# A minibinder against a VOC family protein

A tryptophan on a loop marks one side of this binding site, beside a run of strands carrying an arginine, two tyrosines and several aliphatic side chains. The target is a VOC family protein from Actinomycetota, and its partner is a 94-residue minibinder. All structures and binding effects here are predicted from computer models, not measured.

Target sequence: MKTTSVTVGVLVGDLPAASRWYQTVFELDGPSVEPVEGIVEYLIGGCWLQLAEAPPDPGGWVFRVGVPDVQAEHARLETLGISAGPIHRVDDVIEYFEFTDPDGNRLSFYTVIQP

Starting binder: SLPSKLEVMEKTKEKLPNYNFFVIMEPDEDDEDGVMVPSRLILISEDFEKYFVIDFEKDPETGEPIYKVRRVGKDGEPKEFDSLDDALDYVANN

A model of the two together, with the target as the first chain:
């Protein structure tokens, strides 16, 4: 199977507030696309993150984003007042931590450790 | 042929519901367009007791997928499988 794009949708209770939160966390200038009222989308690492205004339904999946330095991102989130879980390390494999958006949607930053 | 990212994610969630997982994507060196394909699946049990890595390779003679499973922190050669399902079943049973 060949694919052209991947979109992951999350439900947020207050779209303007969630949009500002995601722009801050991912250091974005604004949504990449606003296809219809109540939906905004951001291109993050080759994947579309869609925020849709609806009653939140968190759980199940985690939106995981690879970054060069999870230690730096963890520290940055602390300066923003965002509570993040502890950094987990698997020697020679990966470092990662998890956190949630204001609606309880699960996220993770990870760094793959190269030999 | 190697599975898609979506296929890897869906099968992994179905067979290993108690694992967090990370699908590592790399350009396919055999494709002239460099289409991104899964190269590695990192598996961490939710209780942090078990860590596995599945490397997605191709048999150099046949081009068929080979799935090499290793448990992090254990000595020994990776266990090889011809299908992703068998590799995931191995993780589920160990």
């Amino acid at each position: 199977m060949k694919t052209t794009s991947v979109t992951v949708g999350v439900l947020v209770g207050d779209l303007p507030a969630a949009s500002r939160w995601y722009q801050t966390v991912f250091e974005l200038d604004g949504p990449s696309v606003e296809p219809v009222e109540g939906i905004v989308e951001y291109l993050i690492g080759g994947c579309w993150l869609q925020l849709a205004e609806a009653p939140p339904d968190p759980g199940g999946w985690v939106f995981r984003v690879g970054v060069p330095d999870v230690q730096a991102e963890h520290a940055r989130l602390e300066t923003l007042g965002i509570s993040a879980g502890p950094i987990h390390r698997v020697d020679d494999v990966i470092e990662y931590f998890e956190f949630t958006d204001p609606d309880g949607n699960r996220l993770s930053f990870y760094t793959v450790i190269q030999p | 042929s190697l599975p898609s990212k979506l296929e890897v994610m869906e099968k992994t969630k179905e067979k290993l519901p108690n694992y967090n997982f990370f699908v590592i994507m790399e350009p396919d060196e055999d494709d002239e367009d460099g289409v991104m394909v899964p190269s590695r699946l990192i598996l961490i049990s939710e209780d942090f007791e078990k860590y596995f890595v599945i490397d997605f390779e191709k048999d150099p003679e046949t081009g068929e997928p080979i799935y090499k499973v290793r448990r992090v922190g254990k000595d020994g050669e990776p266990k090889e499988f011809d299908s992703l399902d068998d590799a995931l079943d191995y993780v589920a049973n160990n």

At the start, M9 and K13 on the binder's first helix join its strand residue F21 against target W61. Binder F22 lies against target R64, I94, Y96 and Y110, while the second and third strands cover target V90 and V93. Mutations are always in the binder, and each variant is made from the baseline, the best design so far.

## The loops and the histidine contact

The first variant pairs G34→L with F48→E, and it is predicted to impair binding. Both are loop positions: G34 has no steady partner, while F48 rests on target H88. The variant has no reliable binding pose. Losing the ring contact or the glycine's flexibility could be responsible, and the starting design stays the baseline.

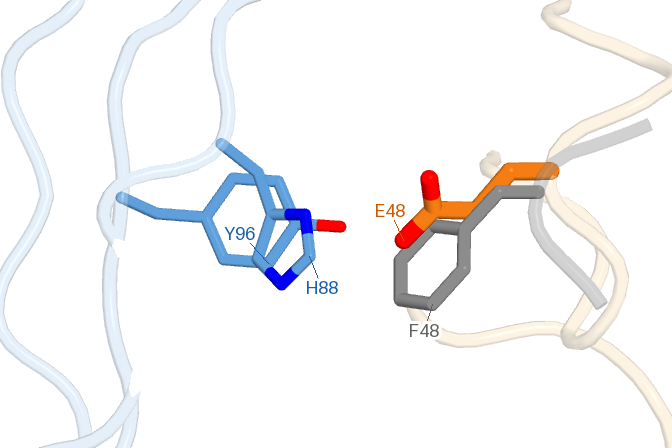
F48→E near target H88 and Y96, with the old side chain gray, the new one orange and target residues blue. In every panel, a dashed line is a polar contact in that particular model; the text counts only contacts that most of the models share.

## The first helix and neighboring strands

Consider P3→A, M9→R and F21→V together. Predicted affinity rises, and this becomes the baseline. A3 now meets target T3, and R9 keeps the packing on target W61 while adding a hydrogen bond to the backbone of target V62, despite the like charge of target R64 nearby. The smaller V21 gives up target W61 and a backbone hydrogen bond to target R64, and binder K13 also leaves the tryptophan.

Elsewhere, binder L2 gains target V6 and C47, and binder K5 hydrogen-bonds to target Y110. The helix seems to settle more fully against the target, though no single mutation can take the credit.

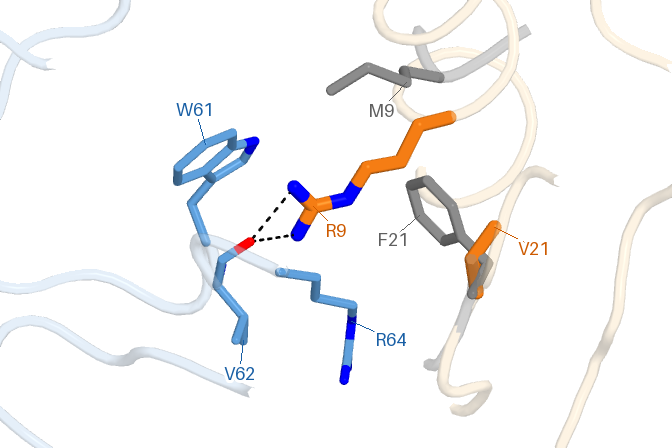
M9→R and F21→V beside target W61, V62 and R64.

With L2→V and I44→V, the modeled interface is likely better than the baseline's, and both are carried forward. At the helix tip, V2 keeps target V6 and C47 and adds target G46. On the second strand, V44 keeps target Y96 but loses target V90. Shorter side chains may allow a closer fit, but their separate effects are unknown.

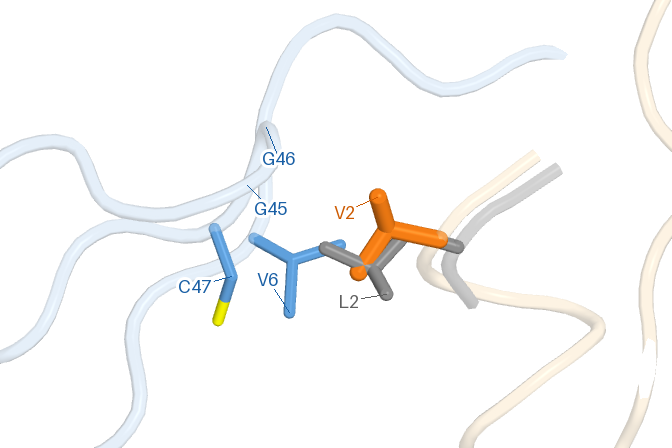
L2→V among target V6, G45, G46 and C47.

## The central hydrophobic patch and its surroundings

Swapping in L6→W, R9→G and F22→L is expected to make a much weaker binder. No dependable pose emerges. Tryptophan adds bulk where L6 only grazes target V6, V8 and W61, glycine removes the arginine side chain and may loosen the helix, and leucine replaces the central aromatic ring. Any of these could contribute.

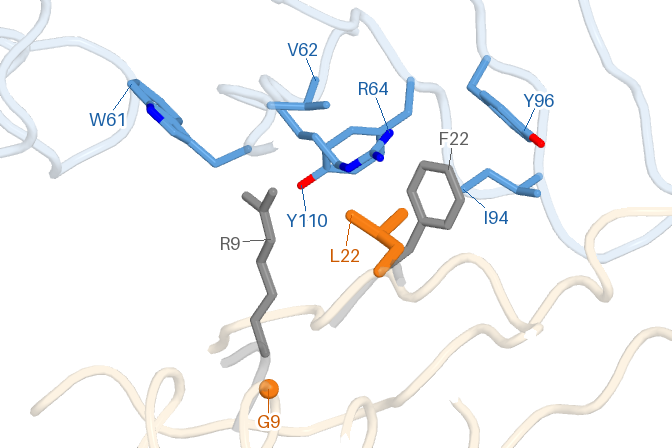
F22→L and R9→G with target W61, V62, R64, I94, Y96 and Y110.

F22→N is modeled alone, and it appears to impair binding severely. The binder can no longer be placed with confidence. A small polar amide is probably a poor substitute for a ring that packs against an isoleucine, two tyrosines and an arginine on the target.

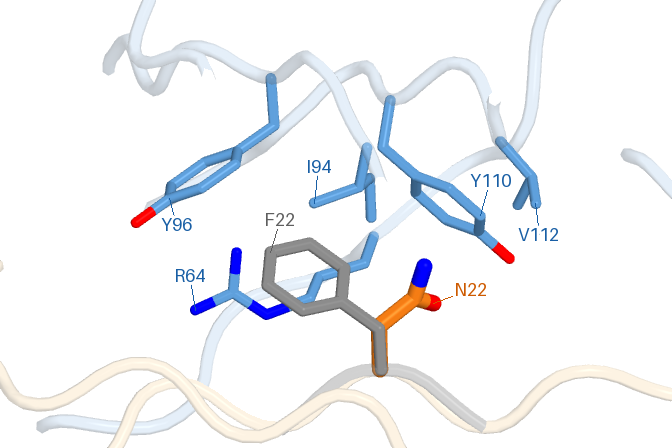
F22→N, overlaid on the baseline pose, with target R64, I94, Y96, Y110 and V112.

Take A3→Y, I42→F and V44→S. Predicted affinity falls far below the baseline, with no settled pose. In the baseline, A3 touches target T3, I42 lies on target V93 and I94, and V44 meets target Y96. The two new rings may crowd their partners, while serine offers less nonpolar surface.

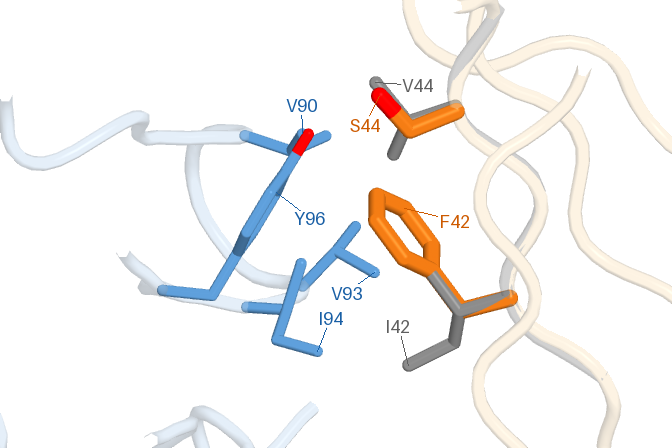
I42→F and V44→S, overlaid on the baseline pose, with target V90, V93, I94 and Y96.

For F22→W, the predicted interface is likely much worse than the baseline's. Again there is no trustworthy pose. Aromatic character alone appears insufficient here, perhaps because the larger indole cannot fit where phenylalanine does.

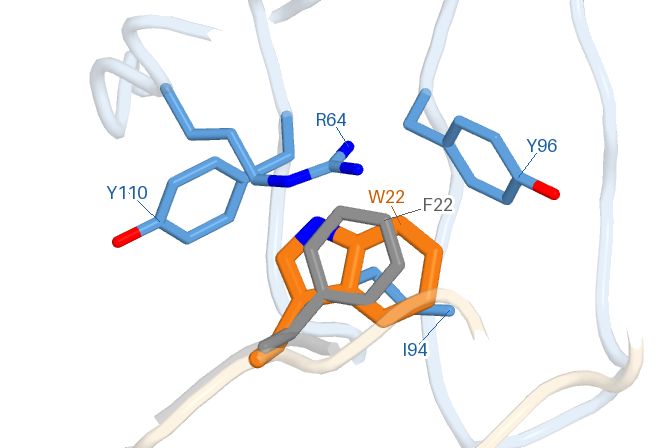
F22→W among target R64, I94, Y96 and Y110.

## Along the first strand

Introducing N20→D is predicted to give a much stronger binder, which becomes the baseline. N20 already hydrogen-bonds to target R64 and Y96. Aspartate has nearly the same shape, but forms a salt bridge with the arginine and packs against the tyrosine while keeping that hydrogen bond. The charge pairing apparently outweighs any repulsion from nearby target E98.

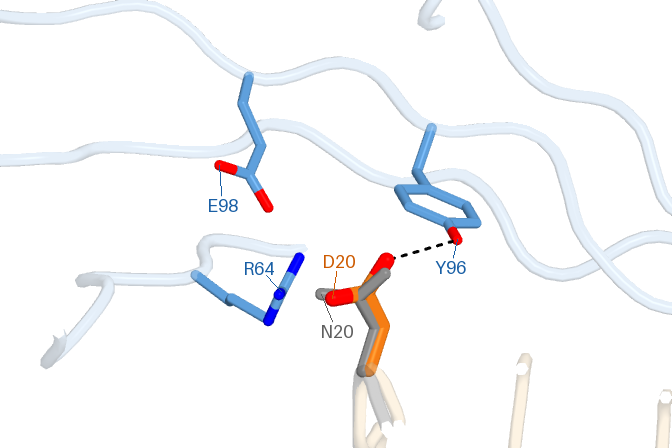
N20→D beside target R64, Y96 and E98.

The model for V23→I indicates greatly impaired binding. V23 only brushes target Y110, and I23 has no steady target contact. Binder V2 also loses target V6, G46 and C47, so the extra methyl group may act indirectly, by shifting the helix.

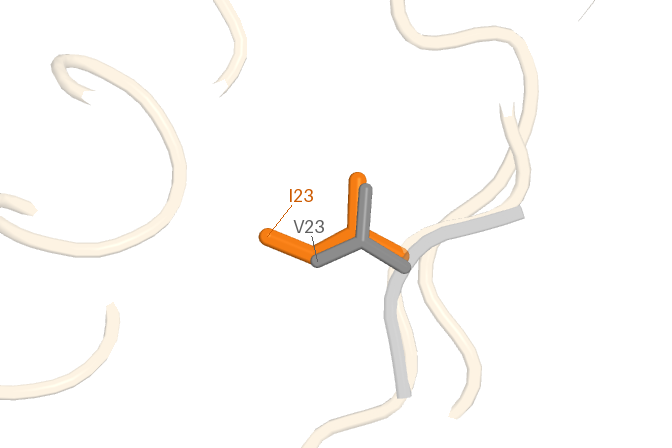
V23→I, with no target residue close enough to be drawn.

## The helix face and the tryptophan loop

Consider R9→E, E10→H and F22→W. Computed affinity drops sharply, and no convincing pose is found. In the baseline, R9 engages target W61 and V62, and E10 hydrogen-bonds to that tryptophan. F22→W was already very damaging alone, so this says little about the two helix mutations.

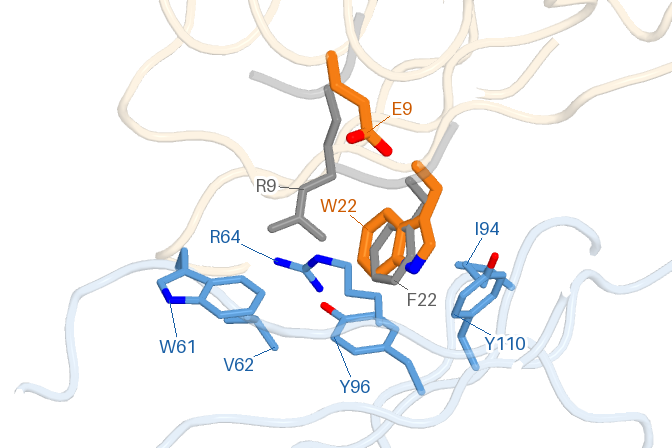
F22→W and R9→E with target W61, V62, R64, I94, Y96 and Y110.

The modeled interface for V2→N with R9→I is likely far worse than the baseline's. N2 still touches target V6 and hydrogen-bonds to the backbone of target G46, but loses target C47. I9 has no steady partner, and binder E10 loses its bond to target W61. The new hydrogen bond seems not to compensate for releasing the tryptophan loop.

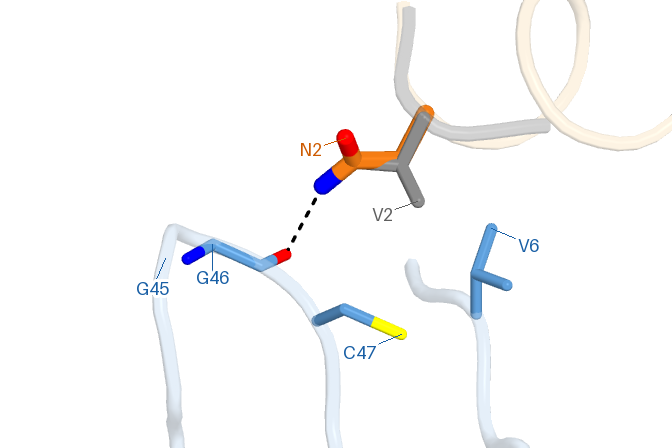
V2→N among target V6, G45, G46 and C47.

Putting in V2→F and R9→M is expected to leave a far weaker binder. Neither new residue holds a target contact, and binder A3, K5 and E10 lose theirs too. Methionine did reach target W61 in the starting design, so one possibility is that the bulky F2 displaces the helix, although the pair does not isolate this.

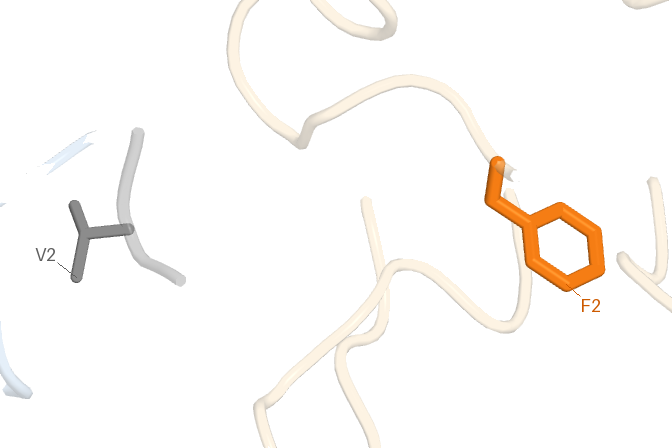
V2→F, with the baseline binder overlaid on the new pose and no target residue near enough to draw.

## The rim of the interface

Modeled together, E10→P, D20→T and F48→N appear to impair binding heavily. The pose becomes uncertain. Proline tends to disrupt helices, threonine cannot form the salt bridge to target R64, and asparagine removes the ring on target H88, so several causes are plausible.

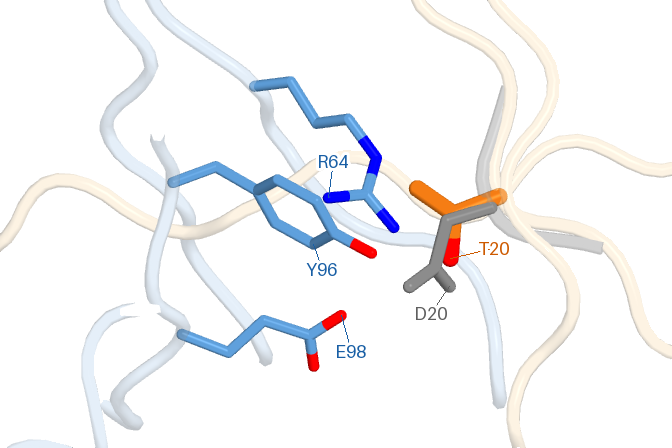
D20→T, overlaid on the baseline pose, with target R64, Y96 and E98.

Take F48→T with Y51→Q. Relative to the baseline, predicted affinity is lower. T48 loses target H88, while Q51 on the third strand still touches target V90. Binder D20 also stops packing on target Y96. Smaller polar side chains probably cover this edge less well than the two rings.

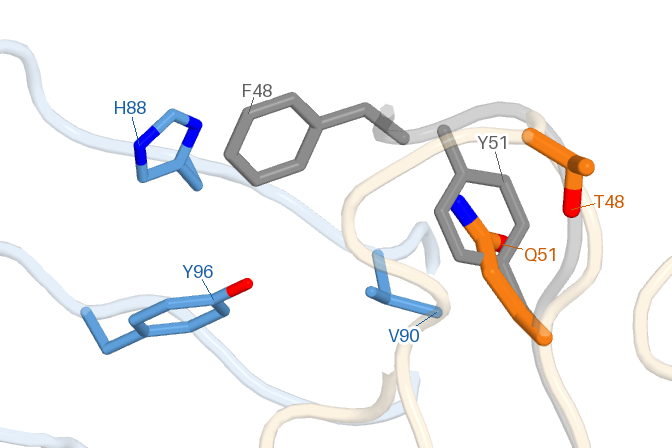
Y51→Q and F48→T beside target H88, V90 and Y96.

For V21→R and I24→D, the computed interface is likely much poorer than the baseline's. No reliable pose results. Aspartate puts a charge where I24 lies on nonpolar target V112, and arginine adds a positive charge where V21 skims target R64. Either could be unfavorable.

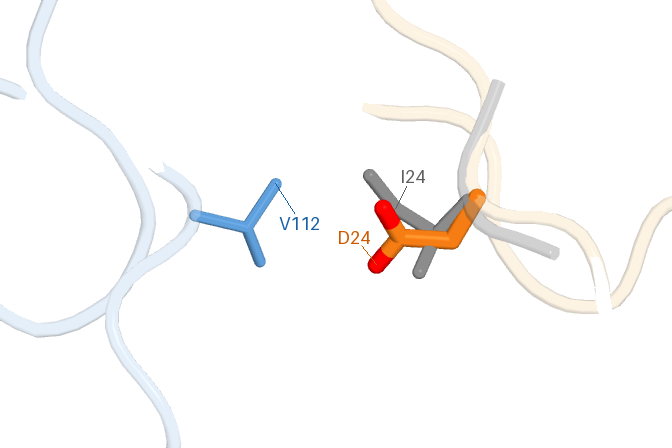
I24→D beside target V112.

Swapping in F22→Y and F48→M is predicted to weaken the binder greatly. Its placement is again unresolved. The added hydroxyl may lack room among target R64, I94, Y96 and Y110, in keeping with the other replacements of F22, but losing the ring on target H88 may also matter.

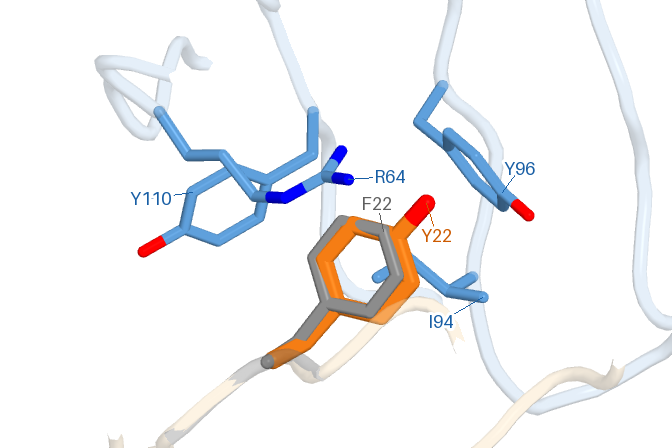
F22→Y, overlaid on the baseline pose, with target R64, I94, Y96 and Y110.

E10→I is modeled on its own, and it appears to impair binding. This helix position trades its hydrogen bond to target W61 for packing, and binder L6 now packs on that ring too. The polar bond seems to be worth more than the added nonpolar contact, and E10 stays.

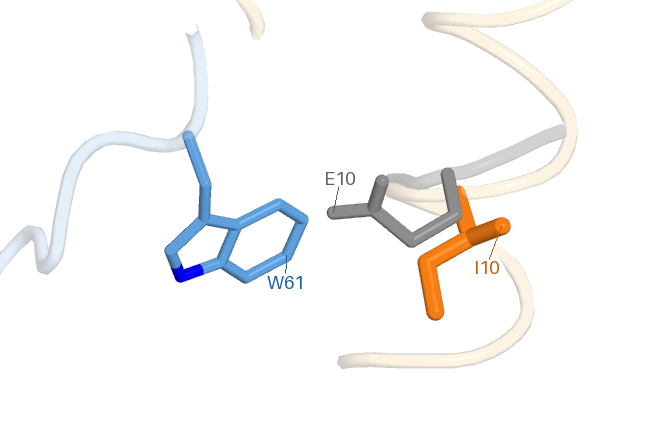
E10→I beside target W61.

## The whole interface

The best design carries L2→V, P3→A, M9→R, N20→D, F21→V and I44→V. It is predicted to bind far better than the start, with a confidently modeled interface.

Final binder: SVASKLEVREKTKEKLPNYDVFVIMEPDEDDEDGVMVPSRLILVSEDFEKYFVIDFEKDPETGEPIYKVRRVGKDGEPKEFDSLDDALDYVANN

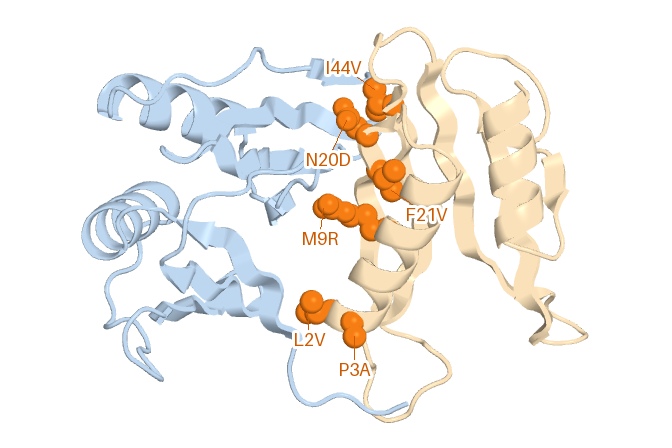
The final complex, with the target pale blue, the binder pale orange and side chains that differ from the start as orange spheres.

The predictions favor phenylalanine at binder position 22, against target R64, I94, Y96 and Y110, and aspartate at position 20 to pair with target R64. Single mutations support both choices, as well as glutamate at 10 for the hydrogen bond to target W61 and valine over isoleucine at 23.

Evidence from combined mutations is less specific. On the helix it favors small nonpolar residues at 2 and 3, and arginine at 9 to reach the tryptophan loop. Around the center it favors aliphatic side chains at 24, 42 and 44, and aromatic rings at 48 and 51 over target H88 and V90. The models argue against replacing F22, even with another aromatic, and more tentatively against adding bulk at the helix tip or putting polar side chains on the nonpolar rim.